Changes to a nanobody against flagellar protein FlgN

The target is flagellar protein FlgN from Phycisphaerales: MSAVTQQHTQRLEDILRGLMAEHETLIELTSKHREALRASDATEMSRIAARRSAVNARIVELDRQRAELVSELAQALDMQGAGMTVRALIAAIGGQPAKQLSSLAEKLRQLIEKARIEQAALRDATAAVAGHLGGVLTQVVRTCSVGQTYNARGKMAPGTAMPAAMDLRH

The starting nanobody, numbered sequentially along its chain, is: QVQLAESGGGLVQPGGSLRLSCSASGGTYGIYTVGWYRQAPGKQRELVASIATYDKSDTNYADSVKGRFTISRDNVEKRVYLEMNNLKPEDTAVYYCNAKSSSTDYWGQGTQVTVSS

Modelled complex:
Amino acid sequence: MSAVTQQHTQRLEDILRGLMAEHETLIELTSKHREALRASDATEMSRIAARRSAVNARIVELDRQRAELVSELAQALDMQGAGMTVRALIAAIGGQPAKQLSSLAEKLRQLIEKARIEQAALRDATAAVAGHLGGVLTQVVRTCSVGQTYNARGKMAPGTAMPAAMDLRH
Amino acid sequence: QVQLAESGGGLVQPGGSLRLSCSASGGTYGIYTVGWYRQAPGKQRELVASIATYDKSDTNYADSVKGRFTISRDNVEKRVYLEMNNLKPEDTAVYYCNAKSSSTDYWGQGTQVTVSS
Repeated sequence: MSAVTQQHTQRLEDILRGLMAEHETLIELTSKHREALRASDATEMSRIAARRSAVNARIVELDRQRAELVSELAQALDMQGAGMTVRALIAAIGGQPAKQLSSLAEKLRQLIEKARIEQAALRDATAAVAGHLGGVLTQVVRTCSVGQTYNARGKMAPGTAMPAAMDLRH
Repeated sequence: QVQLAESGGGLVQPGGSLRLSCSASGGTYGIYTVGWYRQAPGKQRELVASIATYDKSDTNYADSVKGRFTISRDNVEKRVYLEMNNLKPEDTAVYYCNAKSSSTDYWGQGTQVTVSS
């Protein structure tokens, strides 16, 4: 294996480890977000949402770097073209590096699936709370005899009282 | 650019317990292993325990501490912990928090642990 291929292989391992760490953090933050939601702790929910957004941004960037590196490795191994798969690329690397990459990829796949499940659960819980708060807000508006409506841009129509509380998603 | 801070050291009798904590500040992106090293007077710094940031089950312990020490971490709060039980005089050392990236290691200032009757 050439020195260039060895460097690319090590970089790919590091990127996969980074993705695994970020997904583990995302899982933990998503669980904490659900806890804050159950406790009606708006300050903590906002703090956690910001942290989750930062983690997601890092995941997107790491995934972009992974795709670039896979393309570079495929070129170095003369395997570019239709039908090229990451699995075939790993097999062509061979030896201990291929075993390590396969192990990391499998663990990452498990973490991604767990993160997807946790985020879906949070989305469902958030939608249920938003639906409930929407109902409560409607009753408050009726009680105050104020007929304002809230548009998607946050602007109030004449006669409506309560624009900002209507956007409770994340 | 990671900064590490240890706490929890002190004086304890043989057979006692201590819990060390290490907090990280700054950019921890790219850190793949965190852990504890120790250095006794006149000896080289040695690994005590380490844990992968990407896999909580991926731990490594020095033979001399297996079964007595437990490493754990919290990626959200950026902390790593070392639970030390059944402490022995030979565990006396300065304990250093360590974080590894592909390019460099980061070290804390150290916390003294003294096990003496």

Every structure and binding outcome described here is a computational prediction, not a measurement.

Step 1. Thr53His changes a CDR2 residue of the binder that only grazes target Ala21 and Glu24. Its predicted effect on binding is unfavorable. The variant has no reliable pose, so the cause is uncertain, but an imidazole ring may be too bulky for the space. Thr53 stays.

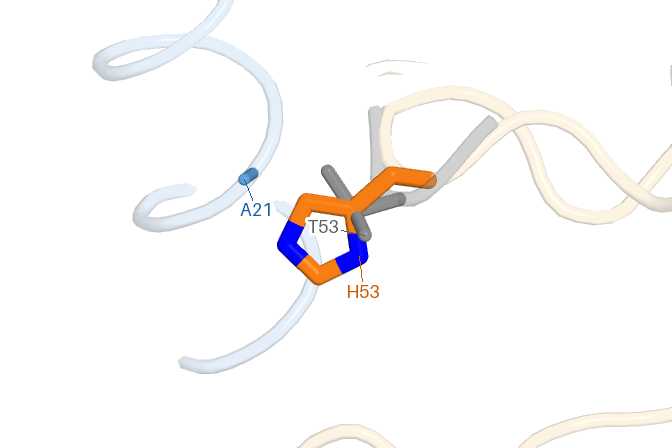
Thr53His beside target Ala21, with the old side chain in gray, the new one in orange and the target's residues in blue. Only one of the repeated predictions is pictured each time, with dashes for its possible hydrogen bonds; the text counts only contacts that most of the models share.

Step 2. Tyr29Phe removes the hydroxyl from a CDR1 ring that rests against target Arg58 and Leu62. This variant is predicted to underperform the best design so far and cannot be placed with confidence. Since only the hydroxyl differs, a polar group may be useful here. The change is dropped.

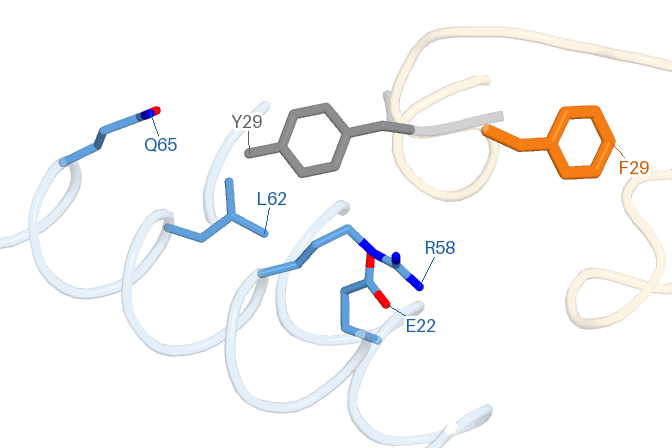
Tyr29Phe with target Glu22, Arg58, Leu62 and Gln65.

Step 3. Tyr32Leu replaces a CDR1 ring lying against target Arg17. Relative to the best design so far, it makes the nanobody a better predicted binder. Leucine only brushes target Asp14 and Arg17, so added contact does not explain the gain, though a smaller nonpolar side chain may be easier to accommodate. Leu32 is carried forward.

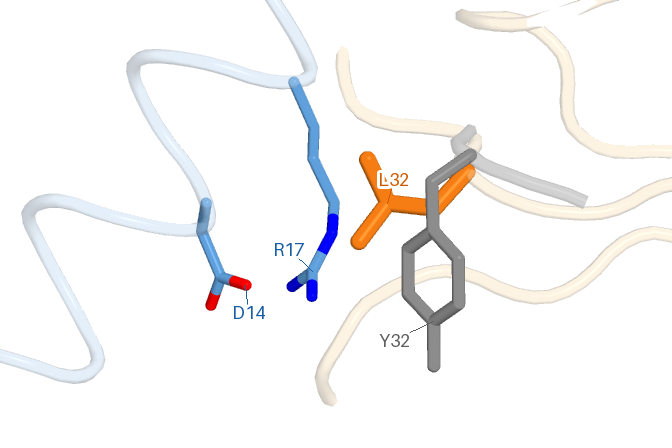
Tyr32Leu with target Asp14 and Arg17.

Step 4. Leu32Glu puts an acid where leucine lightly touches target Asp14 and Arg17. The computed effect on binding is strongly unfavorable, and no dependable pose emerges. Glutamate could in principle pair with Arg17, but repulsion from Asp14 and the cost of shedding water may outweigh that. Leu32 stays.

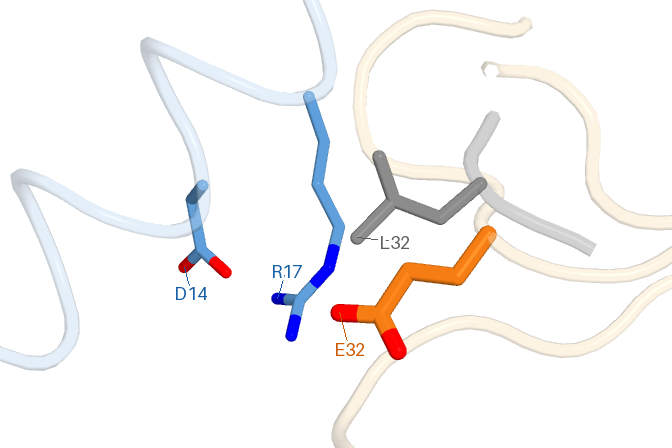
Leu32Glu with target Asp14 and Arg17.

Step 5. Thr53Ala trims the binder side chain that grazes target Ala21 and Glu24. The variant is expected to bind less well than the best design so far. Alanine keeps both light contacts. The binder's Lys56 gains a backbone hydrogen bond to target Glu24 and a salt bridge to Glu28, but its Asp55 comes close to the like charge of Glu24. With both a larger and a smaller residue losing, threonine's branched shape may help set the loop, and it stays.

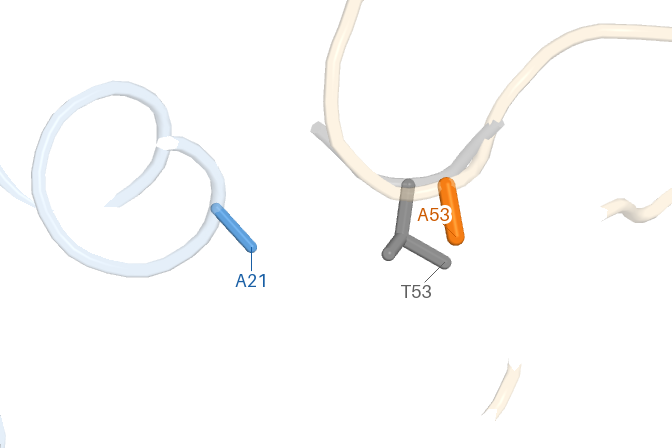
Thr53Ala beside target Ala21.

Step 6. Tyr54Trp enlarges a CDR2 ring that lies across target Arg17, Met20 and Ala21. It yields a poorer predicted binder than the best design so far. Tryptophan holds Arg17 and Met20 but loses Ala21, suggesting a less suitable fit. Added contacts from the binder's Lys56 to target Glu28, and from its Asn75 to Thr25 and Glu28, do not compensate. Tyr54 stays.

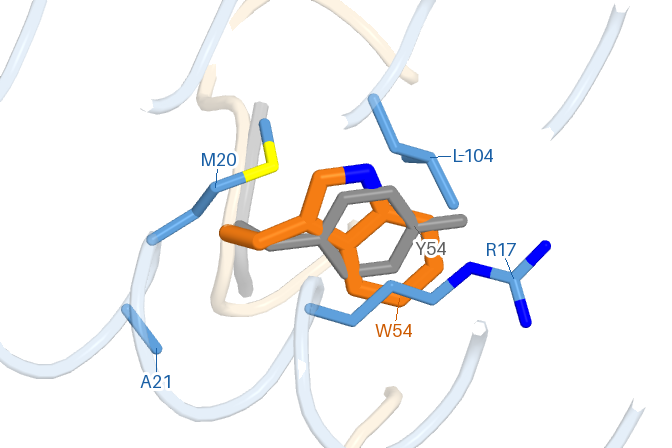
Tyr54Trp with target Arg17, Met20, Ala21 and Leu104.

Step 7. Tyr54Arg exchanges the same ring, on target Arg17, Met20 and Ala21, for a flexible cation. The predicted effect is strongly unfavorable, with no trustworthy pose. Arginine probably covers this patch poorly while bringing positive charge next to Arg17. The change is dropped.

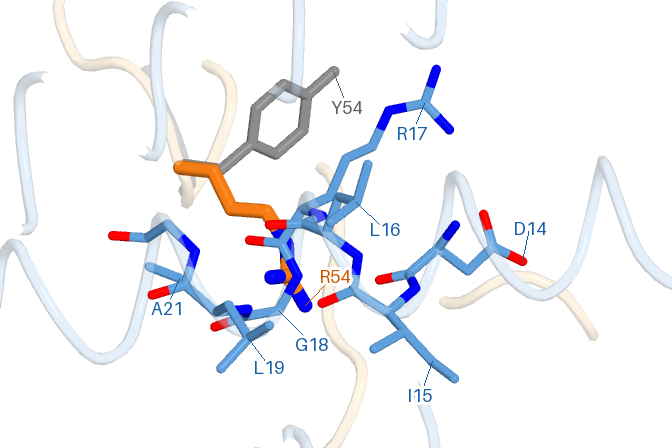
Tyr54Arg laid onto the earlier design's pose, with target residues including Arg17, Met20 and Ala21.

Step 8. Tyr54Asn substitutes a short, neutral amide for the ring on target Arg17, Met20 and Ala21. The variant is predicted to fall far below the best design so far, and its placement is uncertain. Polarity alone appears insufficient without the ring's broad surface. Tyr54 stays.

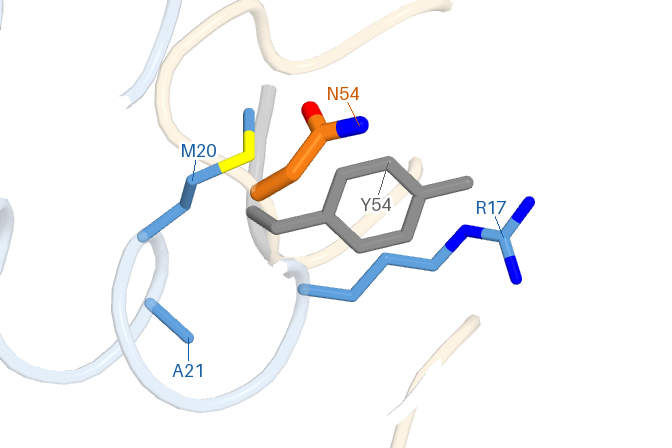
Tyr54Asn laid onto the earlier design's pose, with target Arg17, Met20 and Ala21.

Step 9. Tyr29Thr shrinks a CDR1 residue that now rests only on target Arg58. Against the best design so far, it gives a better predicted binder. Threonine keeps the Arg58 contact, and the binder's Leu32 settles against target Asp14. The ring is apparently dispensable, while the hydroxyl shared by tyrosine and threonine may matter, although no hydrogen bond to the target appears. Thr29 joins Leu32.

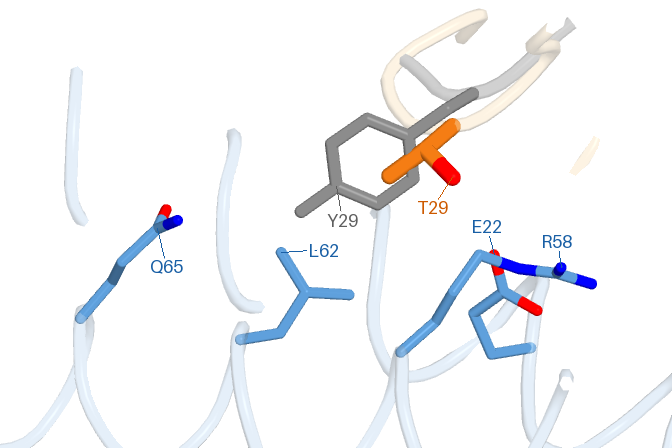
Tyr29Thr with target Glu22, Arg58, Leu62 and Gln65.

Step 10. Tyr54Arg is tried with Thr29 in place, where the tyrosine hydrogen-bonds to target Arg17 as well as covering Arg17, Met20 and Ala21. The computed effect on binding is again strongly unfavorable, with no settled pose. The repeat suggests a local mismatch that the CDR1 change does not relieve. Tyr54 stays.

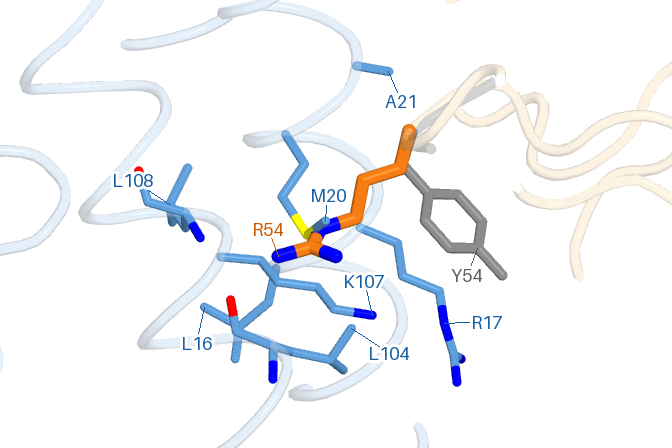
Tyr54Arg laid onto the earlier design's pose, with target residues including Arg17, Met20, Ala21 and Lys107.

Step 11. Asp55Trp replaces a CDR2 acid that forms a salt bridge with target Lys107. The variant is expected to bind far less well than the best design so far and has no reliable pose. Losing the charge pair and adding a bulky ring could both contribute, and this step cannot separate them. Asp55 stays.

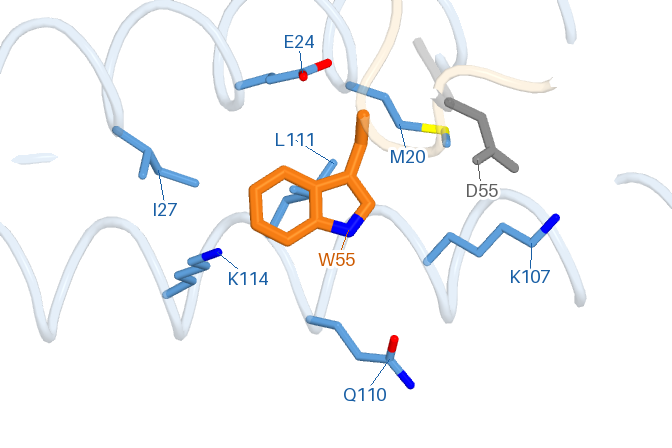
Asp55Trp laid onto the earlier design's pose, with target residues including Met20, Glu24, Lys107 and Leu111.

Step 12. Tyr54Phe removes the hydroxyl from the binder ring that hydrogen-bonds to target Arg17 and covers Arg17, Met20 and Ala21. It makes a far poorer predicted binder than the best design so far, with no confident placement. The site seems to need a ring with a polar group, which may also explain why tryptophan, with its ring NH, loses less. Tyr54 stays.

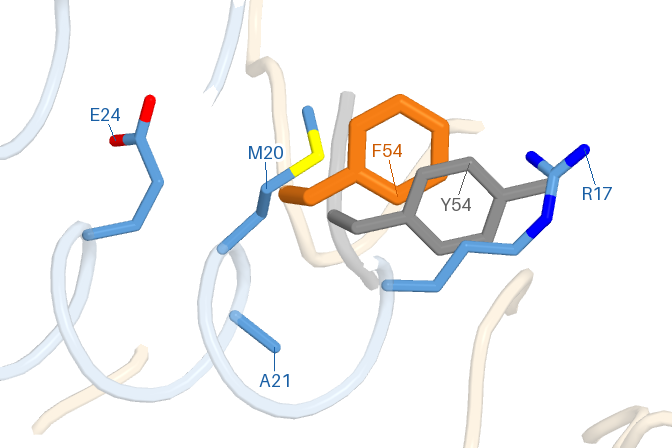
Tyr54Phe with target Arg17, Met20, Ala21 and Glu24.

Step 13. Lys56Arg changes a CDR2 residue that lies against target Glu24 and forms a salt bridge with it. The predicted effect on binding is unfavorable. Arginine bridges to both Glu24 and Glu28, but the packing on Glu24 goes, as does that of the binder's Leu32 on target Asp14. The extra charge pair may come at the cost of fit. Lys56 stays.

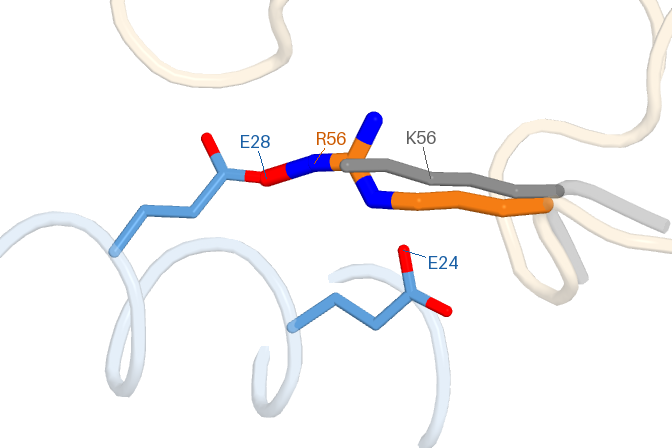
Lys56Arg with target Glu24 and Glu28.

Step 14. Ser102His enlarges a CDR3 residue that just reaches target Asp14. The variant is predicted to outbind the best design so far. Histidine lies against Asp14 and hydrogen-bonds to it and to target Gln10, so its greater reach is the likely benefit. Elsewhere, the binder's Tyr54 trades target Ala21 for Leu104, and its Leu32 eases off Asp14. At target Glu24, the binder's Lys56 swaps a salt bridge for a backbone hydrogen bond, and its Asp55 draws near. His102 joins Thr29 and Leu32.

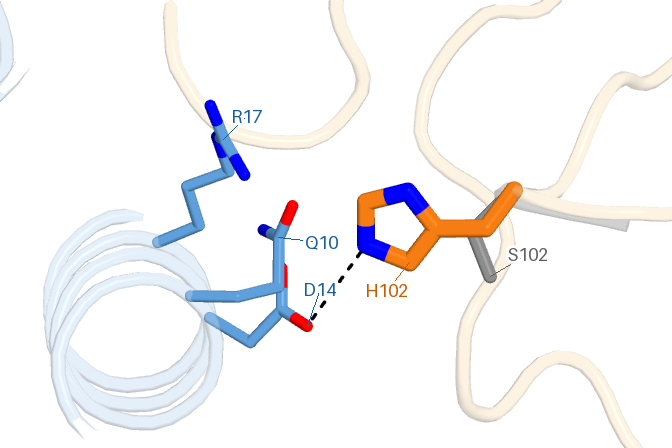
Ser102His with target Gln10, Asp14 and Arg17, the old binder laid onto the new pose.

Step 15. Leu32Gln puts a neutral amide where leucine brushes target Asp14 and Arg17. Relative to the best design so far, it gives a poorer predicted binder. Glutamine hydrogen-bonds to both residues and lies against Arg17, and the binder's Glu77 gains a salt bridge to target Arg51. However, the binder's Tyr54 loses target Leu104. The new polar bonds may not repay that loss and the cost of displacing water. Leu32 stays.

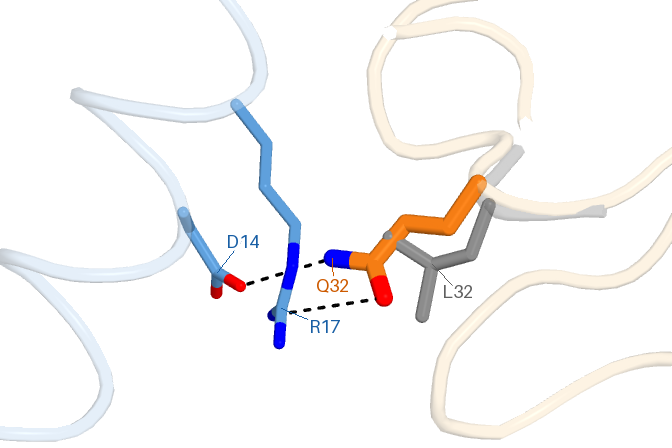
Leu32Gln with target Asp14 and Arg17.

Step 16. Asp55Glu lengthens the binder acid that pairs with target Lys107 and sits near Glu24. Its computed effect on binding is strongly unfavorable, and no dependable pose emerges. The charge is unchanged, so geometry probably matters: one more methylene could spoil the pairing or push the acid toward Glu24. Asp55 stays.

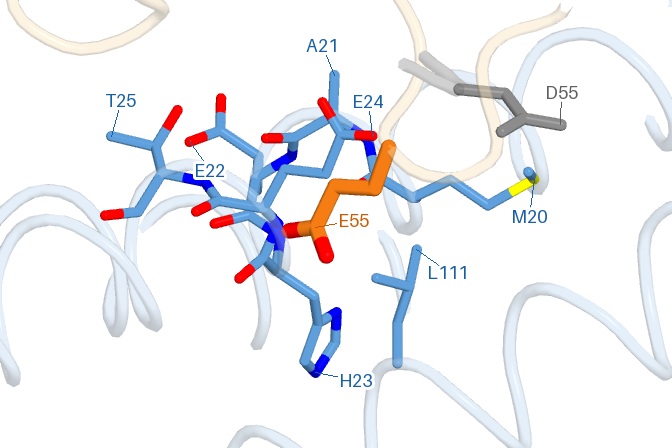
Asp55Glu laid onto the earlier design's pose, with target residues including Met20, Glu24 and Leu111.

Step 17. Tyr54Asp puts a short acid in place of the ring now lying on target Arg17, Met20 and Leu104. The variant is predicted to fall far short of the best design so far and cannot be placed reliably. Any attraction to Arg17 probably cannot replace the ring's cover of two hydrophobic side chains. Tyr54 stays.

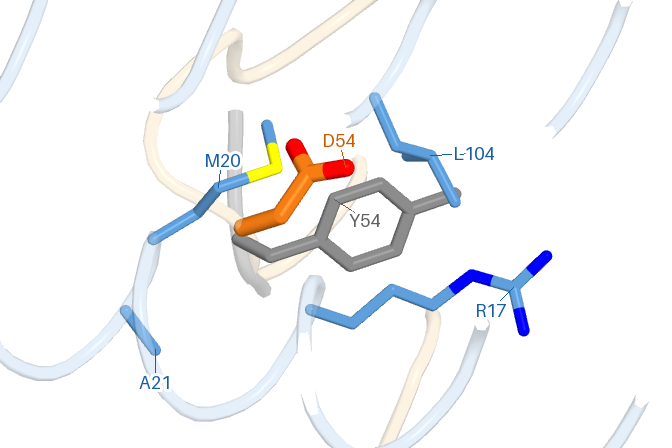
Tyr54Asp laid onto the earlier design's pose, with target Arg17, Met20, Ala21 and Leu104.

Step 18. Leu32Asp places a short acid where leucine skims target Asp14 and Arg17. It makes a far poorer predicted binder than the best design so far. Aspartate only grazes Arg17. The binder's Tyr54 regains target Ala21, but its Lys56 loses a salt bridge and its Asn75 a hydrogen bond to target Glu28, while its His102 loses the bond to target Gln10. As with glutamate, repulsion from Asp14 is a plausible cause. Leu32 stays.

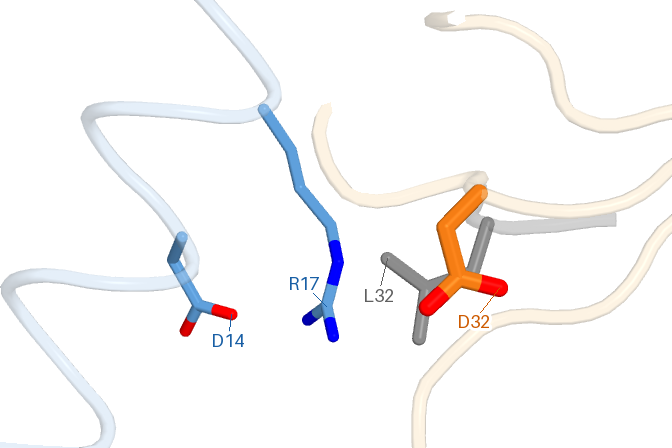
Leu32Asp with target Asp14 and Arg17.

The best design overall comes from step 14 and carries Tyr29Thr, Tyr32Leu and Ser102His. It is predicted to bind far better than the start, with a confidently modelled interface.

Its sequence is: QVQLAESGGGLVQPGGSLRLSCSASGGTTGILTVGWYRQAPGKQRELVASIATYDKSDTNYADSVKGRFTISRDNVEKRVYLEMNNLKPEDTAVYYCNAKSHSTDYWGQGTQVTVSS

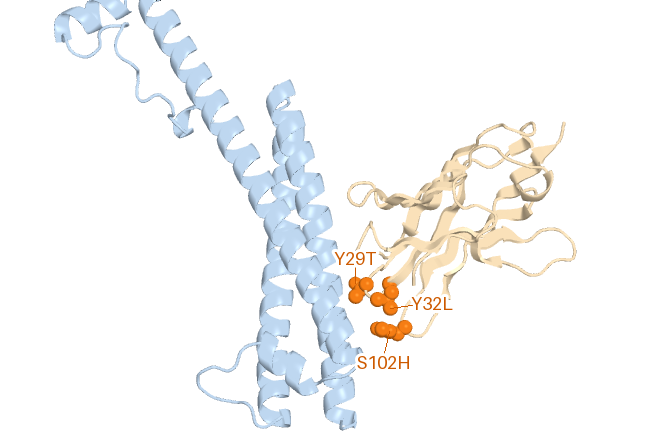
The final complex, with the target in pale blue, the binder in pale orange and the side chains that differ from the start as orange spheres.

On this helical surface of FlgN, the predictions favor a binder anchored by CDR2. Position 54 needs a ring with a polar group over target Arg17, Met20 and Leu104, and tyrosine beats every replacement tried. Position 55 favors a short acid facing target Lys107, position 56 favors lysine against target Glu24 and Glu28, and position 53 does best with threonine. In CDR3, histidine at 102 reaches target Gln10 and Asp14. CDR1 contributes little direct contact and favors the small, polar Thr29 and the nonpolar Leu32.

The binder's framework also carries part of the modelled interface, though no step varies it. Its Arg73 pairs with target Glu24, and its Asn75 hydrogen-bonds to Glu24 and Glu28. Its Val76 rests on target Leu29 and Lys32, with backbone hydrogen bonds to Glu28 and Arg51. The binder's Asp74 remains near the like charge of target Glu28.

The predictions argue against acids at binder position 32, larger residues at 55 and removal of the ring or hydroxyl at 54. They also caution against choosing a side chain just because it adds polar contacts, since the binder's Gln32 and Arg56 both do so and both lower predicted binding.